Designing a minibinder against NiaR

The starting design is an 85-residue helical minibinder that rests its first and fourth helices against NiaR, a putative transcription repressor from Bacillota.

Target sequence: MNAEERREKIVEVLEKSKKPIPGNELAKLFNVTRQVIVQDIAILRASGKDILSTSSGYMIESQRQLVIKKVACRHTKEELRDELMTFVECGCKVVDVIVEHPIYGELHGLLMISNSKDVENFLKNLEEKEASLLSELTGGIHLHTIEAINEDAINKAKSILKEKGILLE

Starting design: SLSPEEELVEWIAEFGMYVALQMGVGLPAESLKNALREILYLIRERGDYREAERVFERYLRENGLSVERMRMFYESIVKPIERLQ

Predicted complex (target, then binder):
Amino acid sequence: MNAEERREKIVEVLEKSKKPIPGNELAKLFNVTRQVIVQDIAILRASGKDILSTSSGYMIESQRQLVIKKVACRHTKEELRDELMTFVECGCKVVDVIVEHPIYGELHGLLMISNSKDVENFLKNLEEKEASLLSELTGGIHLHTIEAINEDAINKAKSILKEKGILLE
Amino acid sequence: SLSPEEELVEWIAEFGMYVALQMGVGLPAESLKNALREILYLIRERGDYREAERVFERYLRENGLSVERMRMFYESIVKPIERLQ
């Protein structure tokens, strides 16, 4: 098996696995040294394969189990940018907004804010319309469904929001 | 003081206008509240959920809003309207 054939098989093995595969396990599987596997992974990444190195081994990004949590916030319209940018800069996606009526329960709206460009587009639309709509929403508890690759990303975002006085615990 | 119906309409309208901003649409408050009053009437007085949904969808199209993106919002308002006291 030549190196190019081996690299193709590495991708196939990683795609089929539901967990990270240690580098020494790949080395054993393909009868090569661990250093050869490290080089193969580097070459695959350079060619555009989305391979993640974890403490438990290698995996393909599409095989990751996403973490989803609801986060409660309260903010002014001036703090809206800080809230949204904090989430996306920590690697979180803001899936929705949930606003609770005291008697009738929750209203839901999709946001799907994944990156700083999405945040800037939202804020641009807000500035081009009427800012008073958001100030009226900051009178109550707002929840967001947050999606991230791991809980540490969400916890980091929450820590920053707490420091800014935006997080409700 | 507002009736329970008008308080709910005001609250839903405020949130609906916020959600519409994600699609780049600034909704006039009174047009949205009028559509919501019609929906409230159809659900509570007529039990006509089909027509209520058609009213909402027509309103969205007339204002350049995505029916699919507003589906979660619409589904979330039905129960508050049903349970109005």

On binder helix 1, W11, F15 and Y18 cover a hydrophobic target surface that includes V97, V99, L107, F122 and L134. Helix 4 lies along the target strand carrying L107 and H108. Residues numbered up to 85 here belong to the binder, and all higher numbers belong to the target. Every structure and binding outcome below is computed, not measured. Each variant is compared with the parent, the best design so far.

1. Is I12M+E14A+Q22V+M72E predicted to gain affinity? Result: No, predicted affinity falls sharply. In the parent, Q22 packs against target L111 and F122, M72 covers H108 and L110, E14 sits beside E136, and I12 grazes L107. The variant has no reliable pose, so the loss cannot be traced to any one contact.

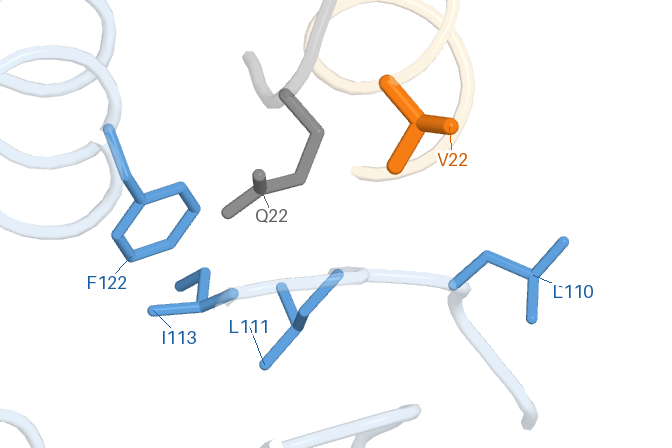
Q22V beside target L110, L111 and F122, with the old side chain gray, the new one orange and target residues blue. Here and below, any dashes link polar atoms that lie close in one sampled model; the text goes by what most predictions agree on, which may be fewer bonds.

2. Does W11Q+M17F+G24W+L84M tend to improve or spoil modelled binding? Result: It spoils it badly, and no dependable pose remains. The edits replace the ring lying on target V99, H101 and L107, the glycine whose backbone hydrogen-bonds to K129, and side chains touching L133 and Y104. Lost aromatic packing is one plausible cause.

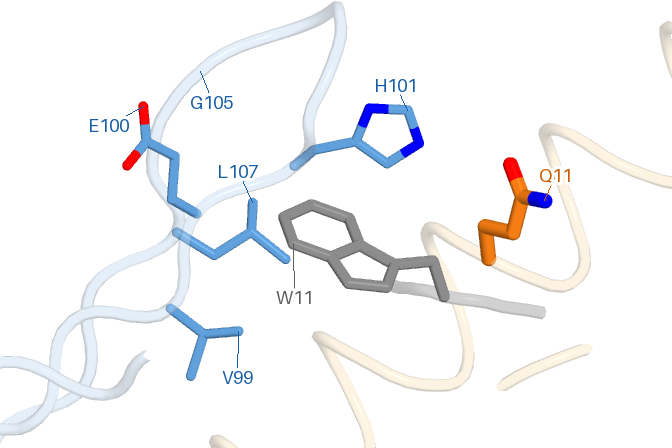
W11Q, overlaid on the parent's pose, near target V99, H101 and L107.

3. Can you tell whether R69I improves or worsens predicted binding? Result: It worsens it greatly. R69, on helix 4, only brushes target L110 and L111, yet with isoleucine the binder can no longer be placed with confidence. Such light contacts do not explain the loss.

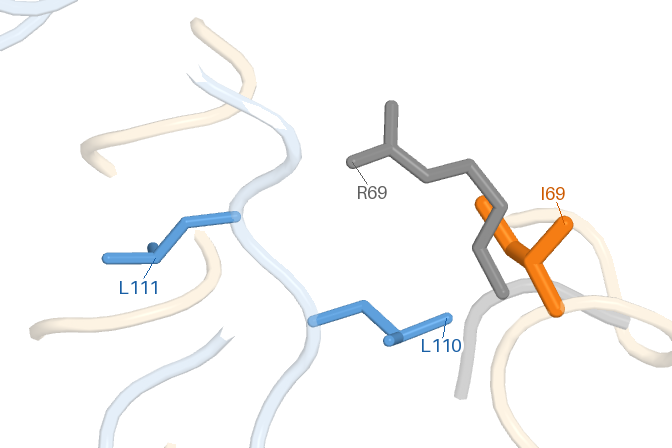
R69I, overlaid on the parent's pose, near target L110 and L111.

4. Which direction does computed binding move with M72E? Result: Downward, and the pose becomes uncertain. On helix 4, methionine lays a flexible, nonpolar chain against target H108 and L110. A carboxylate there probably pays a price for shedding its water.

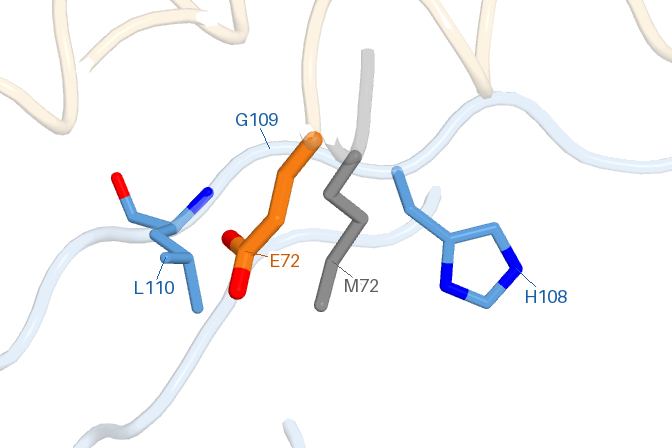
M72E, overlaid on the parent's pose, near target H108, G109 and L110.

5. What is the expected affinity change for E14K? Result: A large increase, and this variant becomes the parent. On helix 1, E14 holds a negative charge close to target E136, whereas lysine forms a salt bridge with it and packs against L133 and L137. Removing an awkwardly placed glutamate probably helps, though this comparison cannot separate charge from packing.

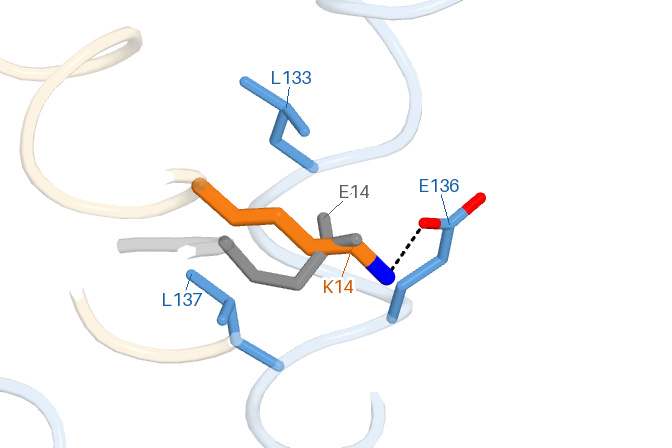
E14K beside target L133, E136 and L137.

6. Which label fits the prediction for E7R+L8I+L21E+F73L: beneficial, detrimental or neutral? Result: Strongly detrimental, with no trustworthy pose. In the parent, E7 and L8 lie by target Y104, F73 shares a backbone hydrogen bond with H108, and L21 rests on F122 and N125. A charge against F122 may be costly, but that edit is not isolated.

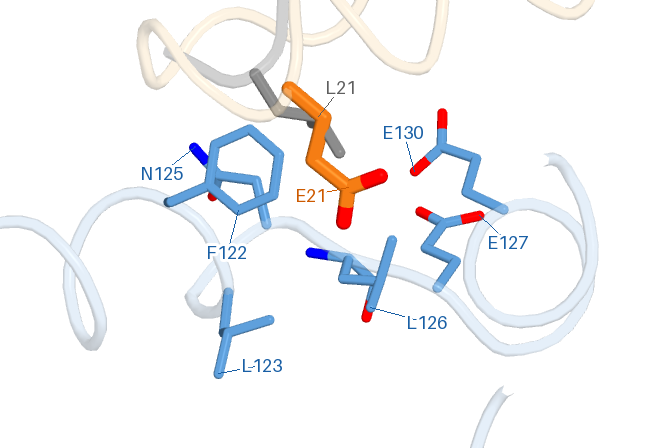
L21E, overlaid on the parent's pose, near target F122, N125 and L126.

7. Does V9I+Q22S+F73L+P80A bring a gain in affinity? Result: Yes, predicted affinity improves, and all four edits join E14K in the parent. S22 keeps the packing against target L111 and F122 and adds a hydrogen bond to the L110 backbone. L73 retains the backbone bond to H108, A80 only skims Y104 where proline packed, and position 9 still makes no lasting contact. The new bond may contribute, but the credit belongs to the set.

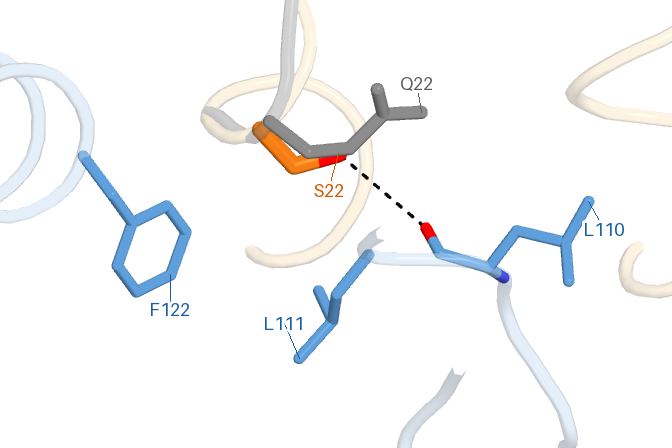
Q22S beside target L110, L111 and F122.

8. Would you expect I12A to improve or spoil binding? Result: It seems to do neither in the model, so the parent stays. Isoleucine on helix 1 packs against target L107, while alanine hardly reaches it, suggesting that this contact is dispensable.

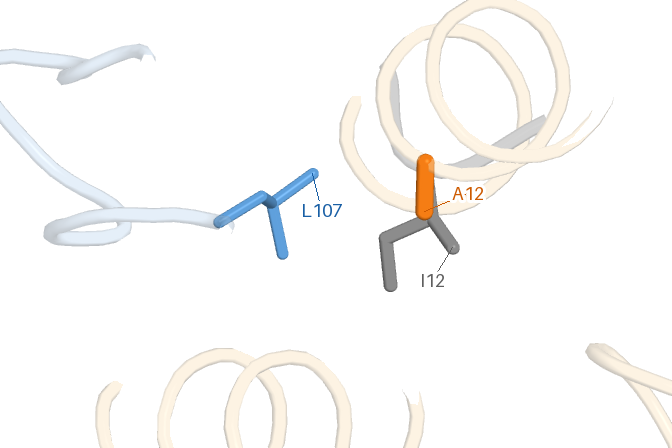
I12A beside target L107.

9. Does W11F improve or worsen predicted binding? Result: Neither; it looks neutral, and W11 is kept. Phenylalanine covers the same target residues, V99, H101, Y104, L107 and L137, and also meets T138. Either aromatic ring apparently serves this largely nonpolar patch.

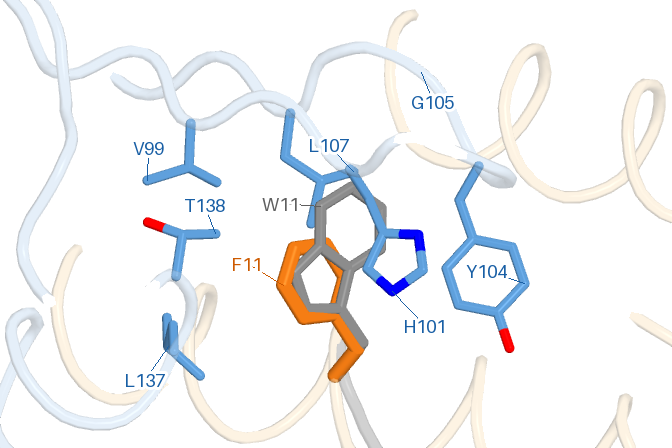
W11F among target V99, H101, Y104, L107, L137 and T138.

10. Which way does modelled binding move with K14R+S22L+R69Y+L84A? Result: Downward. L22 packs against target F122 and L126, and Y69 against L110, but the old hydrogen bonds to the L110 and L111 backbone disappear. R14 loses the L137 contact, while A84 still touches Y104. The new packing, even with a backbone bond from L22 to N125, seems not to repay the losses.

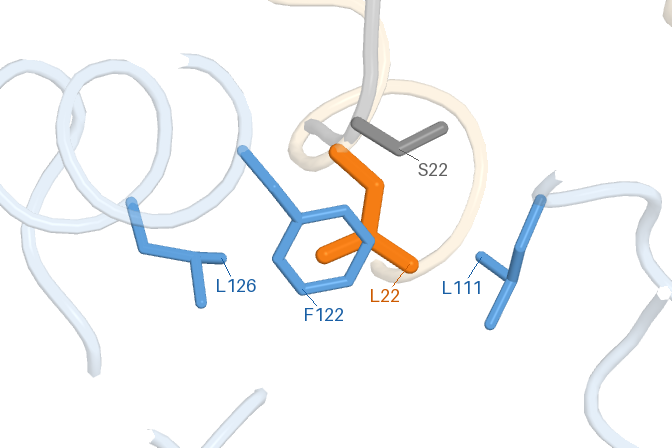
S22L near target L111, F122 and L126, with the parent overlaid on the variant's pose.

11. What affinity change is expected for K14D? Result: None to speak of, and K14 stays. In this parent, lysine packs against target L137 without a steady salt bridge; aspartate touches L133 and L137. Since an acid is tolerated, the earlier gain may owe more to removing the longer glutamate than to adding positive charge.

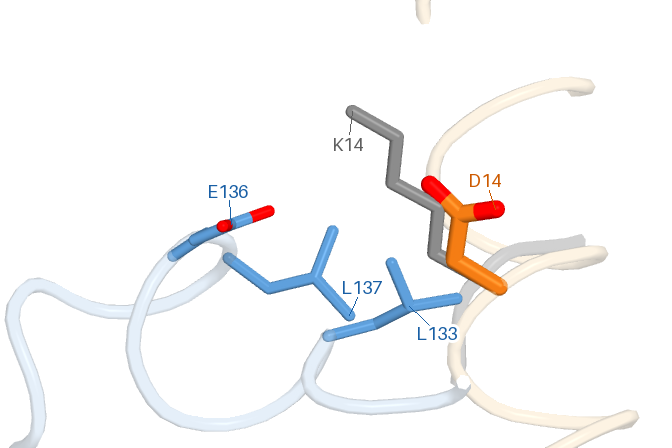
K14D beside target L133, E136 and L137.

12. Is L8F+L21Y+R69Q+S76I beneficial, detrimental or neutral? Result: Highly detrimental to predicted binding. The parent's leucines pack against target Y104 and the F122 helix, while R69 and S76 hydrogen-bond to the backbone of L111 and H108. Isoleucine cannot supply serine's bond, but without a credible pose the blame stays unassigned.

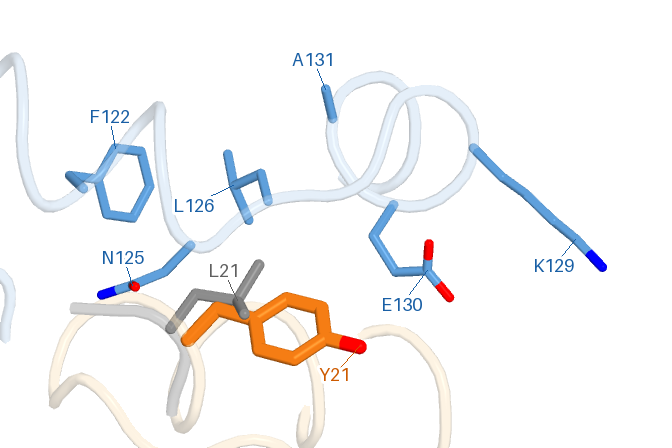
L21Y near target F122, N125, L126 and K129.

13. Is E7D+Y18G+L21V+R69L a gain-of-affinity combination? Result: No, it reduces predicted affinity. D7 keeps the hydrogen bond to target Y104, but G18 gives up the ring's packing on F122 and L134. V21 loses a backbone bond to N125, and L69 trades the bond to L111 for contact with L110. The missing ring is a likely contributor, and glycine also tends to weaken helices.

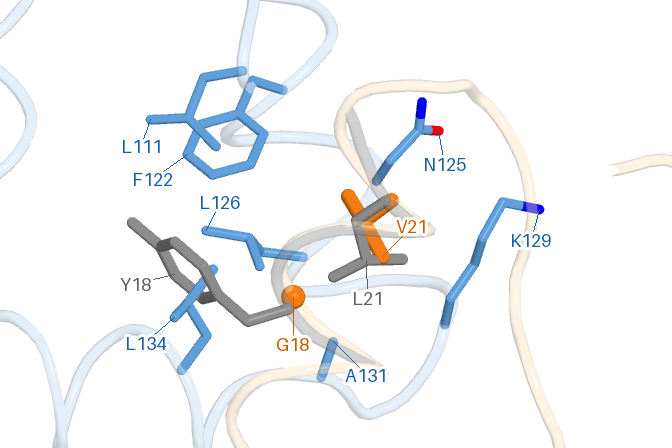
L21V and Y18G near target F122, N125, L126 and L134.

14. Is I12M likely to improve or spoil binding? Result: It spoils predicted binding severely. Methionine keeps the contact with target L107 and reaches Y104, which gains a backbone hydrogen bond with binder L8 but loses its packing with L84. As alanine is tolerated, the longer chain may disturb the fit around Y104, though the contacts hardly explain so large a drop.

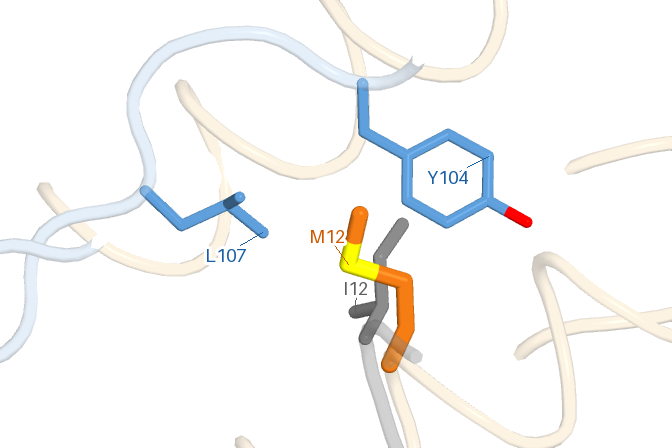
I12M beside target Y104 and L107.

15. Can you say whether L8A+Y18W+S76Y+I77N improves or worsens computed binding? Result: It worsens it greatly, leaving no reliable pose. The edits shrink the side chain on target Y104, enlarge those facing F122 and H108, and put a polar group near L107. Crowding is plausible, but no single edit can be blamed.

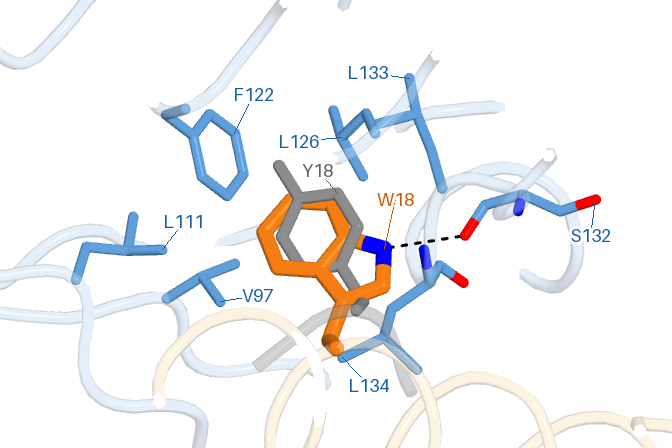
Y18W among target V97, L111, F122, L126 and L134.

16. Where does predicted binding go with S76L? Result: Steeply downward, and the binder's placement becomes doubtful. Serine on helix 4 sits against target L107 and hydrogen-bonds to the H108 backbone. Leucine lacks the hydroxyl and is probably too bulky for so close an approach.

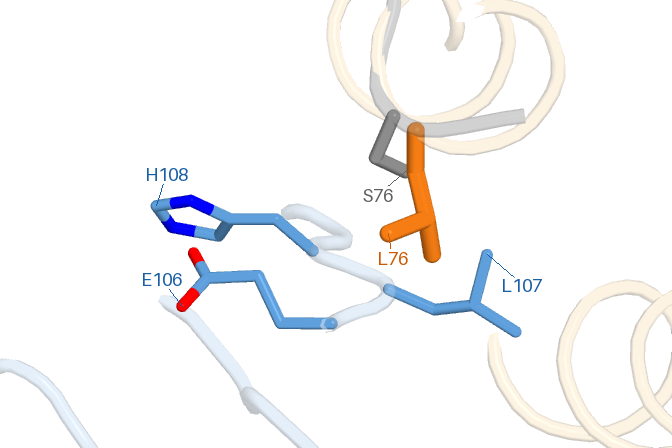
S76L, overlaid on the parent's pose, near target E106, L107 and H108.

17. What is the expected affinity change for L8I+W11F+F15W+R83Y? Result: A large decrease, with no convincing pose. In the parent, F15 nests between the target's strands and L134 and L137, L8 touches Y104, and R83 hydrogen-bonds to the I103 backbone. W11F alone is neutral, so suspicion falls on the other edits or the combination, perhaps an oversized ring at 15.

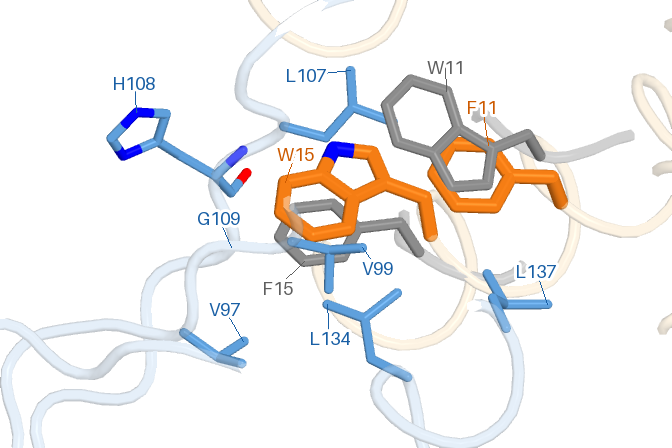
W11F and F15W among target V97, V99, L107, L134 and L137.

18. How would you label P4I+K14L+L21Y+R83G: beneficial, detrimental or neutral? Result: Detrimental to modelled binding. I4 packs more fully against target Y104, L14 shifts from L137 to L133 and L134, and Y21 hydrogen-bonds to E130 in place of N125. G83 loses arginine's hold on the loop from I103 to G105, which may outweigh the new contacts.

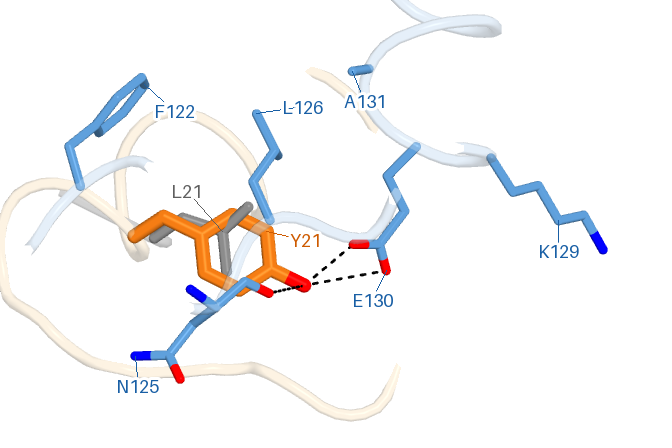
L21Y near target F122, N125, L126 and E130.

The best design is variant 7, which carries V9I+E14K+Q22S+F73L+P80A. It has a confidently modelled interface and is predicted to bind far better than the start.

Final design: SLSPEEELIEWIAKFGMYVALSMGVGLPAESLKNALREILYLIRERGDYREAERVFERYLRENGLSVERMRMLYESIVKAIERLQ

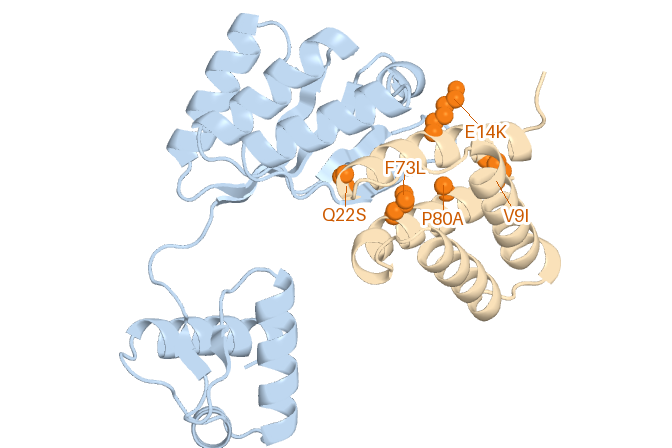
The final complex, with the target pale blue, the binder pale orange and side chains that differ from the start as orange spheres.

What does this target want from a binder? The predictions favor a hydrophobic face on helix 1: tryptophan or phenylalanine at 11, F15 against the target's strands, and Y18 and L21 against target F122. Around it they favor hydrogen bonds to the target backbone, from small serines at 22 and 76 and arginines at 69 and 83, along with nonpolar M72 over target H108 and L110. Single edits support the choices at 11, 69, 72 and 76; the others rest on contacts and combined edits.

At binder position 14, the predictions prefer lysine to glutamate, although aspartate does about as well as lysine. Position 12 accepts isoleucine or alanine. The clearest things to avoid are methionine at 12, glutamate at 14 or 72, isoleucine at 69, and a bulky replacement for serine at 76.